# Reading a nanobody interface through its side chains

The target is glycine cleavage system H protein from Allokutzneria.

Target sequence: MTQNHVPMELDYTYDHGWIAYESWPVTVGITPVATAFLGCVERVQLPRPGSYVTAGLSCGEFESRQLSRPLYAPVSGEVVEVNTDVLLNPWLVGRDPYQAGWLFKVRLTEWPEHALSPAEYSQLTEAEPEYDRGPVVGLPQ

Starting nanobody: QLQLVESGGGLVQAGGSMRLSCAASRNADIKWVGWHRQAPGKQRELVAKIVNGTTTLADSVKGRFTISRDNTKNTVYLQMNSLKVEDTAVYYCAAFVLDENKGYWGQGTQVTVSS

Folding the sequences together gives this model.
């Protein structure tokens, strides 16, 4: 079954993050598109509670068998809680990205003005069928 | 401290229309506002939201419902047209206030659609 569902209650980012404003403090995670090219996520680094994150900047990392990728913060603010279940069971990020796979909670310092509505995100993912093709294309040496 | 008060619910015949209002007790920096509903025995579901001026409607109500906001009255409206029996539910408004980093729920208003 191909997972193309884009929950209407969330907003999204170009970096394939999601934002849940109905969870207070605001909860964030990543969409299945973000993990599709990684395969099974085996390790996750999350920002520490009490630290500050800036939208669009790296605040952590995902690691699979072959690749690692930065975790880009979907929003700016103070991290107030992290999902320890994801730290212990990284595969949750891919298995259940919108529920058990949530990443951290943020006390916002600014509104994420660049966030995408569900319709805008759905259009983005339909227009870009591949997220990252990897390093199969090299430069001449 | 912020109160959200829903009004406008009641009994309506299928095919009819109804407008719900959600009034905020004070002017606040509301960046997210939405309408949810909960039918008997079902989970609460989002039917419409406004996020920083952009509206989103659930597929089940597209073309029939409209959400709008009047900032001068601190009020959000849900216009419901072509009502169906399956629209019967308690309707709740909710809002997120940025400067408080907190969300608020109203008490709910019953909408009953009879055939």
């Amino acid at each position: 079954m191909t997972q193309n569902h884009v929950p209407m209650e969330l907003d999204y980012t170009y970096d394939h993050g999601w934002i849940a404003y109905e969870s207070w403090p605001v909860t964030v995670g990543i969409t299945p598109v973000a993990t599709a090219f990684l395969g099974c996520v085996e390790r996750v680094q999350l920002p520490r509670p009490g630290s500050y994150v800036t939208a669009g900047l790296s605040c952590g990392e995902f690691e699979s068998r072959q690749l690692s990728r930065p975790l880009y913060a979907p929003v700016s603010g103070e991290v107030v809680e992290v999902n320890t279940d994801v730290l212990l069971n990284p595969w949750l990020v891919g298995r259940d990205p919108y529920q058990a796979g949530w990443l951290f909670k943020v006390r916002l310092t600014e509104w994420p003005e660049h966030a995408l509505s569900p319709a805008e995100y759905s259009q983005l993912t339909e227009a870009e069928p591949e997220y990252d093709r990897g390093p199969v294309v090299g430069l001449p040496q | 401290q912020l109160q959200l008060v829903e009004s406008g619910g009641g009994l309506v015949q299928a095919g009819g229309s109804m407008r719900l209002s959600c009034a905020a007790s004070r002017n606040a920096d509301i960046k997210w506002v939405g309408w949810h509903r909960q039918a008997p025995g079902k989970q609460r579901e989002l039917v419409a939201k406004i996020v920083n001026g952009t509206t989103t409607l659930a597929d089940s109500v597209k073309g029939r419902f409209t959400i709008s906001r009047d900032n001068t009255k601190n009020t959000v409206y849900l216009q419901m047209n072509s009502l169906k029996v399956e629209d019967t539910a308690v309707y709740y408004c909710a809002a997120f206030v940025l400067d408080e980093n907190k969300g608020y729920w109203g008490q709910g208003t019953q909408v009953t659609v009879s055939s």

Every structure and binding outcome here is a computed prediction, with no laboratory measurement behind it.

## CDR3 and CDR2 around the target's Leu108 and Trp111

The first candidate swaps binder Asn101 to Ser (numbering runs sequentially along each chain). This CDR3 asparagine rests against target Arg107 and Leu108 and hydrogen-bonds to the Leu108 backbone. Predicted affinity is essentially unchanged, so the starting design remains the baseline. Serine loses the Leu108 packing but keeps the hydrogen bond, which may suffice here.

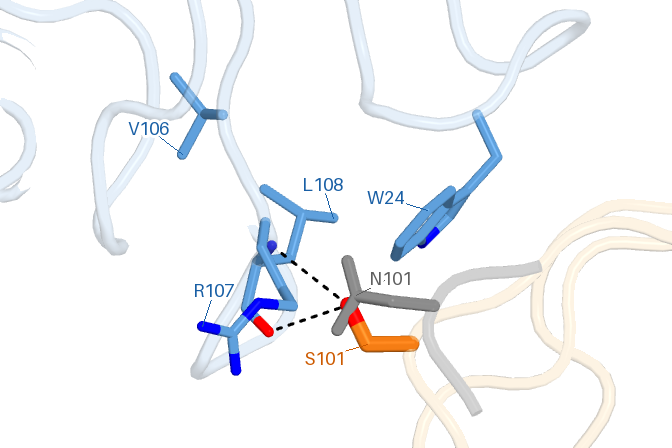
Binder Asn101 to Ser, with the old side chain gray, the new one orange, and target Trp24, Val106, Arg107 and Leu108 blue. The close-ups each come from a single predicted structure, whose polar contacts are dashed; some don't hold up in repeat predictions, and the text doesn't count them.

The next candidate pairs Asn101 to Gln with Thr56 to Phe, replacing a CDR2 threonine that touches target Met8 and Pro118. Predicted affinity decreases sharply, and no reliable complex emerges. Both swaps add bulk, so crowding is plausible, but either could be responsible.

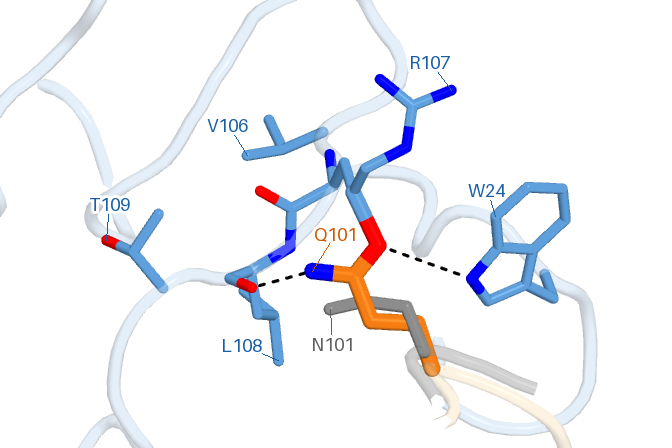
Binder Asn101 to Gln near target Arg107, Leu108 and Thr109.

Val51 to Ile enlarges a CDR2 side chain lying against target Tyr21 and Trp111. A large decrease in predicted affinity follows, leaving the binding geometry uncertain. A stiff, branched side chain may have trouble fitting an extra carbon here.

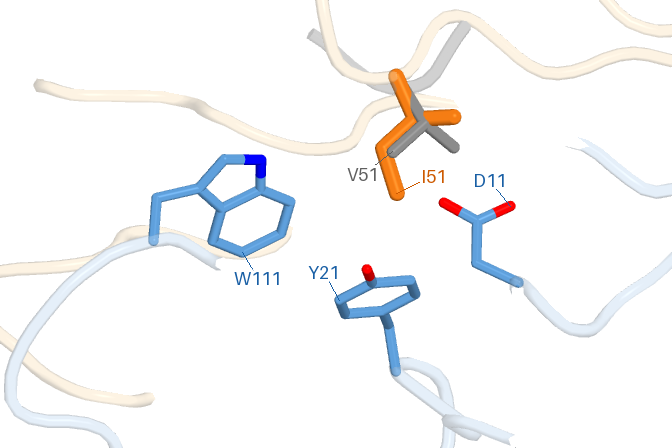
Binder Val51 to Ile beside target Asp11, Tyr21 and Trp111.

In CDR3, Phe96 to Ile replaces a ring nestled among target Trp24, Val26, Leu108 and Trp111. Predicted affinity decreases steeply, and the nanobody cannot be placed with confidence. Isoleucine is also hydrophobic, so this patch probably depends on phenylalanine's particular shape.

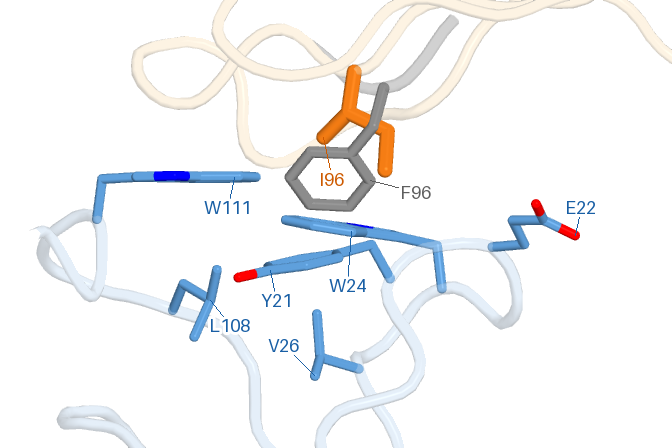
Binder Phe96 to Ile among target Trp24, Val26, Leu108 and Trp111.

Two CDR2 swaps come together, Val51 to Arg and Asn52 to Pro. Both old residues touch target Trp111; the valine also meets target Tyr21, and the asparagine hydrogen-bonds to target Glu113. Predicted affinity increases greatly, making this the new baseline. Arginine forms a salt bridge with target Asp11 and a hydrogen bond to the target's Ala115 backbone. Both new residues retain Trp111 contact, while their links to Tyr21 and Glu113 disappear. Charge pairing and a stiffer loop could each contribute, but neither swap can take sole credit.

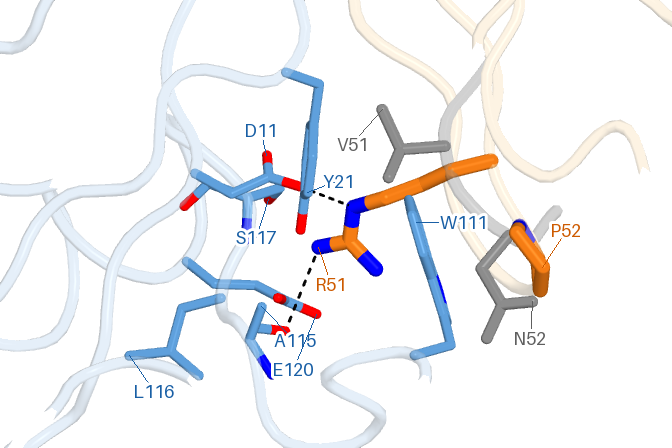
Binder Val51 to Arg and Asn52 to Pro with target Asp11, Trp111 and Ala115.

## The aromatic contacts of CDR1 and CDR3

Trp32 to Arg changes a CDR1 residue that leans on target Tyr21 and Glu22. Predicted affinity decreases. Arginine keeps both neighbours, reaches target Trp111 and forms a salt bridge with Glu22, so the contacts do not explain the loss. Stripping water from a flexible, charged side chain may cost more than the bridge returns.

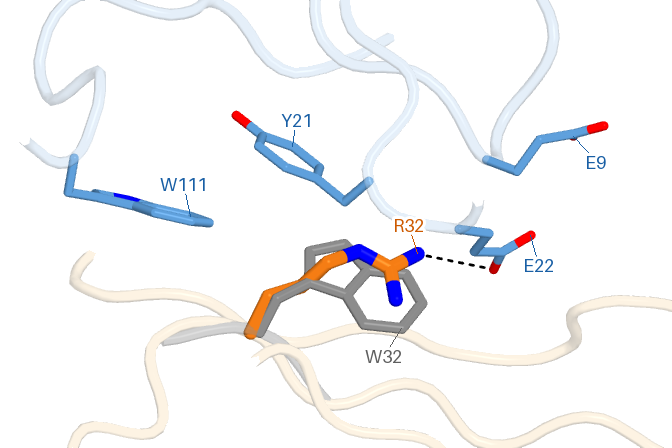
Binder Trp32 to Arg beside target Tyr21, Glu22 and Trp111.

Binder Phe96 to Trp enlarges the ring facing target Trp24, Val26, Leu108 and Trp111. The decrease in predicted affinity is large, with no dependable bound structure. Together with the isoleucine result, this suggests a space closely matched to phenylalanine.

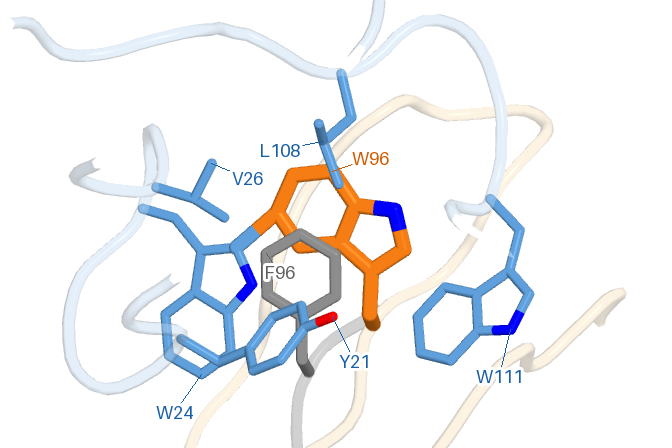
Binder Phe96 to Trp among target Trp24, Val26, Leu108 and Trp111.

## The target's Met8 loop and Arg107 strand

Leu57 to Trp alters a CDR2 residue that only grazes target Met8. Predicted affinity decreases heavily, and the binding arrangement is unresolved. So faint a contact cannot explain this, though the bulky indole might disturb neighbouring binder residues.

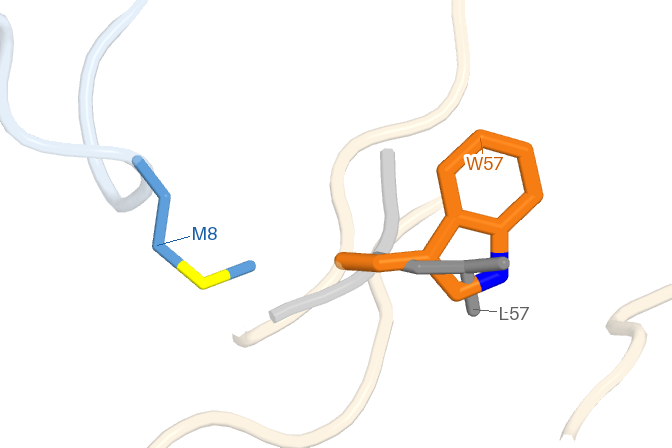
Binder Leu57 to Trp, overlaid on the baseline pose near target Met8.

Binder Asn101 to Asp puts a negative charge on the residue touching target Arg107 and bonding to the Leu108 backbone. Despite the nearby arginine, predicted affinity decreases sharply, and no trustworthy complex results. Aspartate has asparagine's shape but lacks its side-chain hydrogen-bond donor, which the target backbone may need.

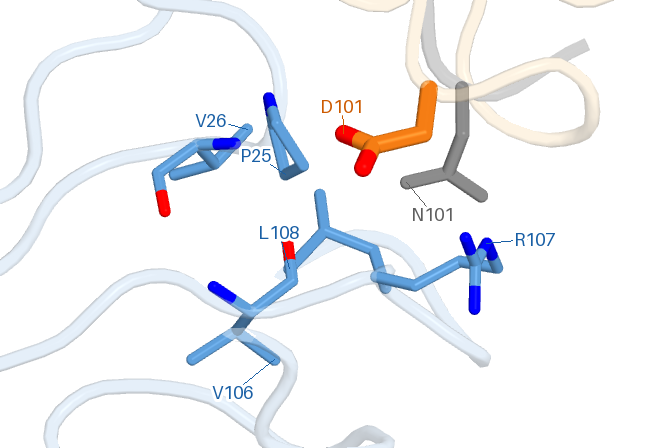
Binder Asn101 to Asp, superimposed on the baseline pose beside target Val106, Arg107 and Leu108.

Another candidate combines Pro52 to Asn with Thr56 to Ser in CDR2. The proline touches target Trp111, and the threonine sits against target Met8 and Pro118. The pair decreases predicted affinity. Asparagine hydrogen-bonds to target Trp111 and Glu113, and binder Arg51 gains contact with target Tyr21. However, serine only skims Met8 and Pro118, and binder Ala58 loses Met8. The missing methyl group, a looser loop, or both could be the cause.

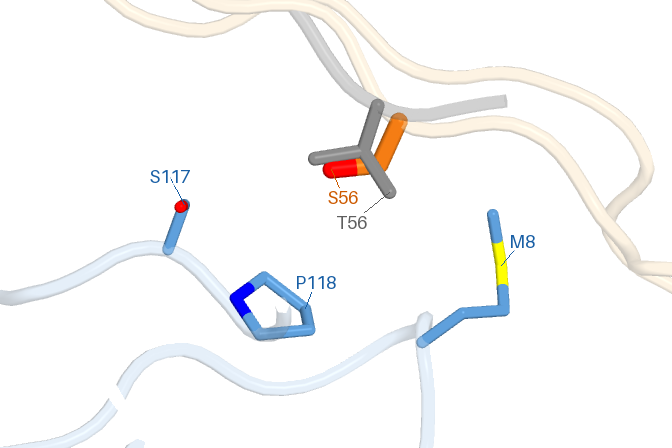
Binder Thr56 to Ser near target Met8, Ser117 and Pro118.

Leu98 to Phe changes a CDR3 residue that, in the baseline, meets target Leu108, Glu110 and Trp111. Predicted affinity increases, and the swap joins the baseline. The ring keeps those neighbours and adds target Thr109, while binder Arg51 settles against target Ala115. A broader, flatter side chain probably covers this stretch more fully.

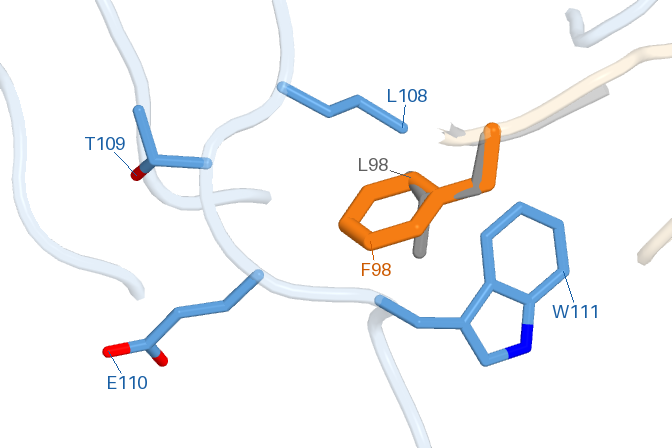
Binder Leu98 to Phe along target Leu108, Thr109, Glu110 and Trp111.

Leu57 to Phe revisits the binder position that brushes target Met8. Predicted affinity holds about steady, and the baseline keeps leucine. The contact remains marginal, suggesting that a ring smaller than tryptophan's is tolerated without adding anything.

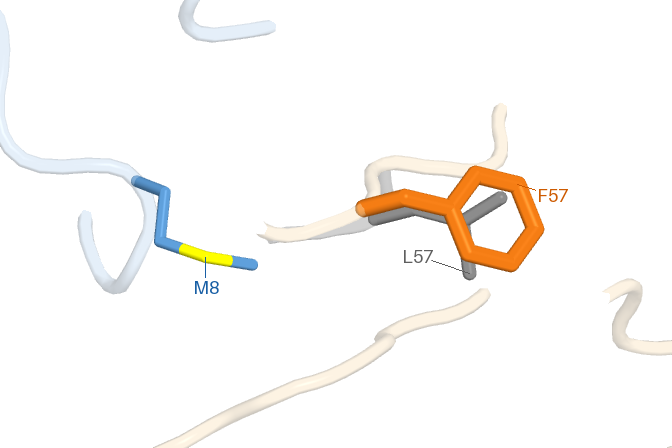
Binder Leu57 to Phe near target Met8.

Lys49 to Met removes a charge from CDR2. The lysine forms a salt bridge with target Asp11, hydrogen-bonds to the target backbone at Met8 and Leu10, and touches target Pro118. A large decrease in predicted affinity results, without a credible pose. Methionine is similarly long and flexible but cannot replace the ammonium group's bonds, which likely anchor this target loop.

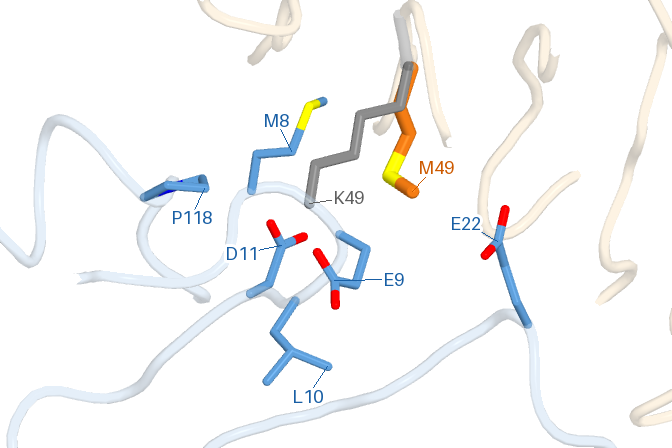
Binder Lys49 to Met, overlaid on the baseline pose with target Met8, Leu10, Asp11 and Pro118.

Binder Asn101 to Ser returns on the current baseline, again where asparagine meets target Arg107 and Leu108. This time predicted affinity decreases. Serine again keeps the backbone bond and loses the Leu108 packing, while binder His36 and Phe96 gain packing against target Glu22 and Tyr21, respectively. The contacts do not clearly explain the different outcome, but a swap's effect can depend on the surrounding sequence.

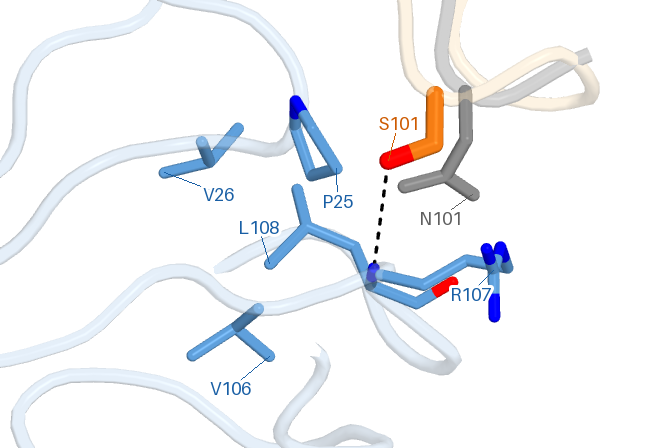
Binder Asn101 to Ser near target Val26, Arg107 and Leu108.

Binder Asn101 to Leu presents a nonpolar side chain to the same target residues, Arg107 and Leu108. Predicted affinity decreases greatly, and the complex is poorly defined. Leucine's side chain cannot hydrogen-bond, consistent with this position preferring a compact donor.

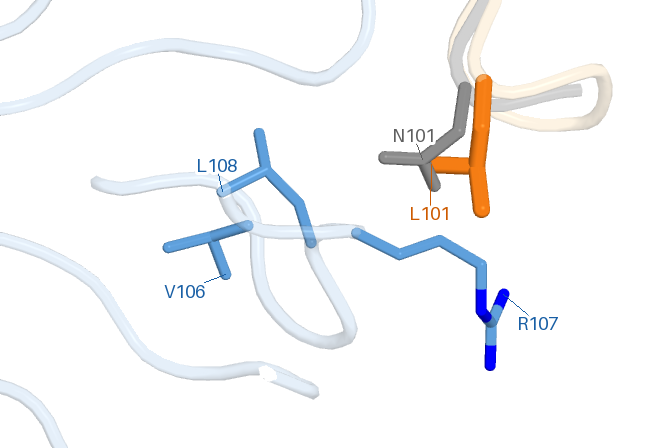
Binder Asn101 to Leu, placed on the baseline pose beside target Val106, Arg107 and Leu108.

## The target's Tyr21 loop and Pro118 region

Gly103 to Tyr and Tyr104 to Lys alter adjacent CDR3 residues, each in glancing contact with target Trp24. Together they decrease predicted affinity. The new tyrosine reaches target Tyr21 and Glu22, and binder Phe96 also gains Tyr21, but the lysine finds no lasting partner. Binder His36 loses its hydrogen bond to Glu22, and binder Arg51 loses packing against target Trp111 and Ala115. The pair may shift how the nanobody sits, though their effects cannot be separated.

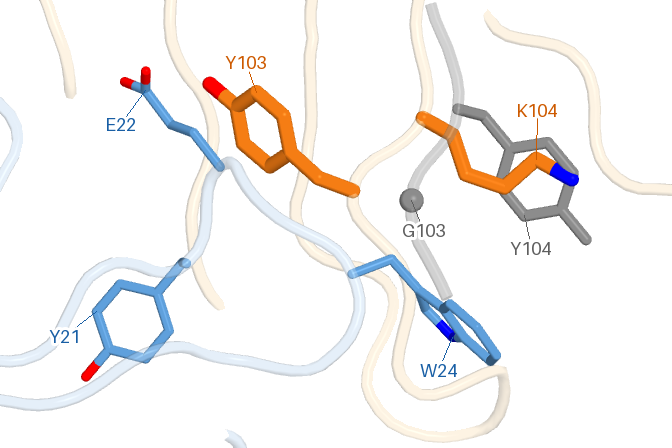
Binder Gly103 to Tyr and Tyr104 to Lys with target Tyr21, Glu22 and Trp24.

In CDR2, Thr54 to Ser accompanies Thr56 to Trp. The former threonine scarcely reaches target Ser117, while the latter rests on target Met8 and Pro118. Predicted affinity decreases steeply, with no convincing placement of the binder. Both candidates with an aromatic residue at position 56 fare badly, hinting at limited room, but each carries a second swap.

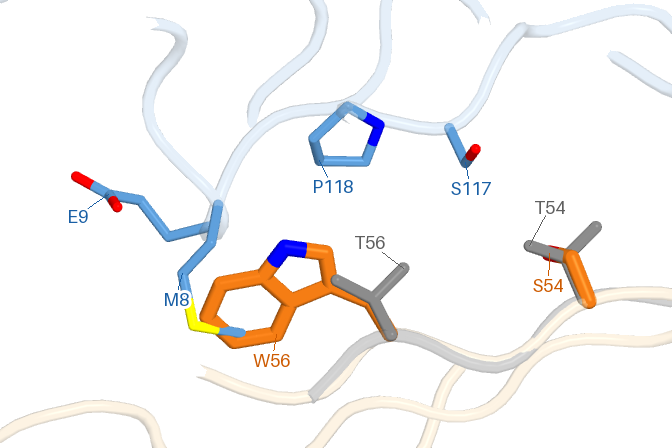
Binder Thr54 to Ser and Thr56 to Trp, overlaid on the baseline pose near target Met8, Ser117 and Pro118.

Trp32 to His shrinks the CDR1 ring lying against target Tyr21 and Glu22. Predicted affinity increases, and this candidate becomes the baseline. Histidine keeps both contacts, binder His36 adds packing against Glu22, and binder Lys49 gains a hydrogen bond to the target's Glu9 backbone. Binder Arg51 gives up its contacts with target Trp111 and Ala115. A compact ring may let this face settle more comfortably than tryptophan or the long, charged arginine does.

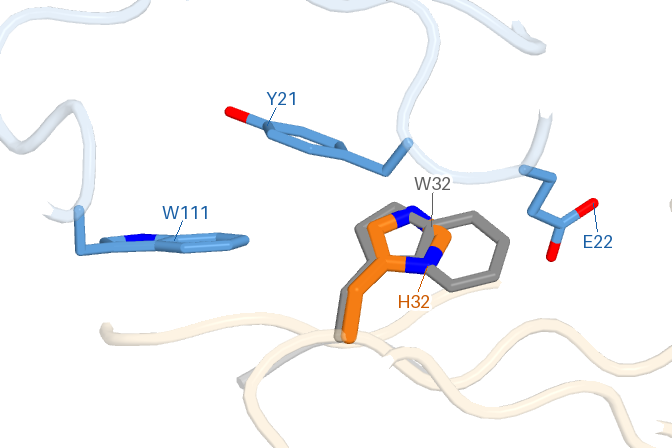
Binder Trp32 to His beside target Tyr21, Glu22 and Trp111.

## The whole interface

The best design carries Trp32 to His, Val51 to Arg, Asn52 to Pro and Leu98 to Phe. Its predicted affinity is far above that of the start, and its interface is modelled with confidence.

Final nanobody: QLQLVESGGGLVQAGGSMRLSCAASRNADIKHVGWHRQAPGKQRELVAKIRPGTTTLADSVKGRFTISRDNTKNTVYLQMNSLKVEDTAVYYCAAFVFDENKGYWGQGTQVTVSS

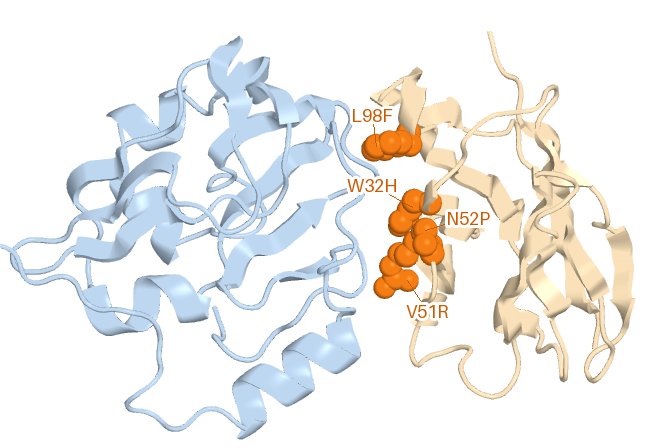
The final complex, with the target pale blue, the binder pale orange and side chains that differ from the start as orange spheres.

The predictions favor a binder that offers positive charge to the target's Asp11 region and well-fitted rings to its hydrophobic patch. Binder Lys49 bonds to the target backbone from Met8 to Leu10 and shares Asp11 with binder Arg51, which is favored in combination with Pro52. Phenylalanines at binder positions 96 and 98 cover the surface around target Leu108 and Trp111.

Around these anchors, the predictions favor modest side chains: binder His32 against target Tyr21 and Glu22, binder Asn101 bonding to the target's Leu108 backbone, and probably binder Thr56 against target Met8 and Pro118. In the binder, they argue against removing the charge at 49, resizing Phe96, or placing arginine at 32, isoleucine at 51, tryptophan at 57, or an acidic or nonpolar residue at 101. Large rings at 56 are also suspect, although that evidence comes only from paired swaps.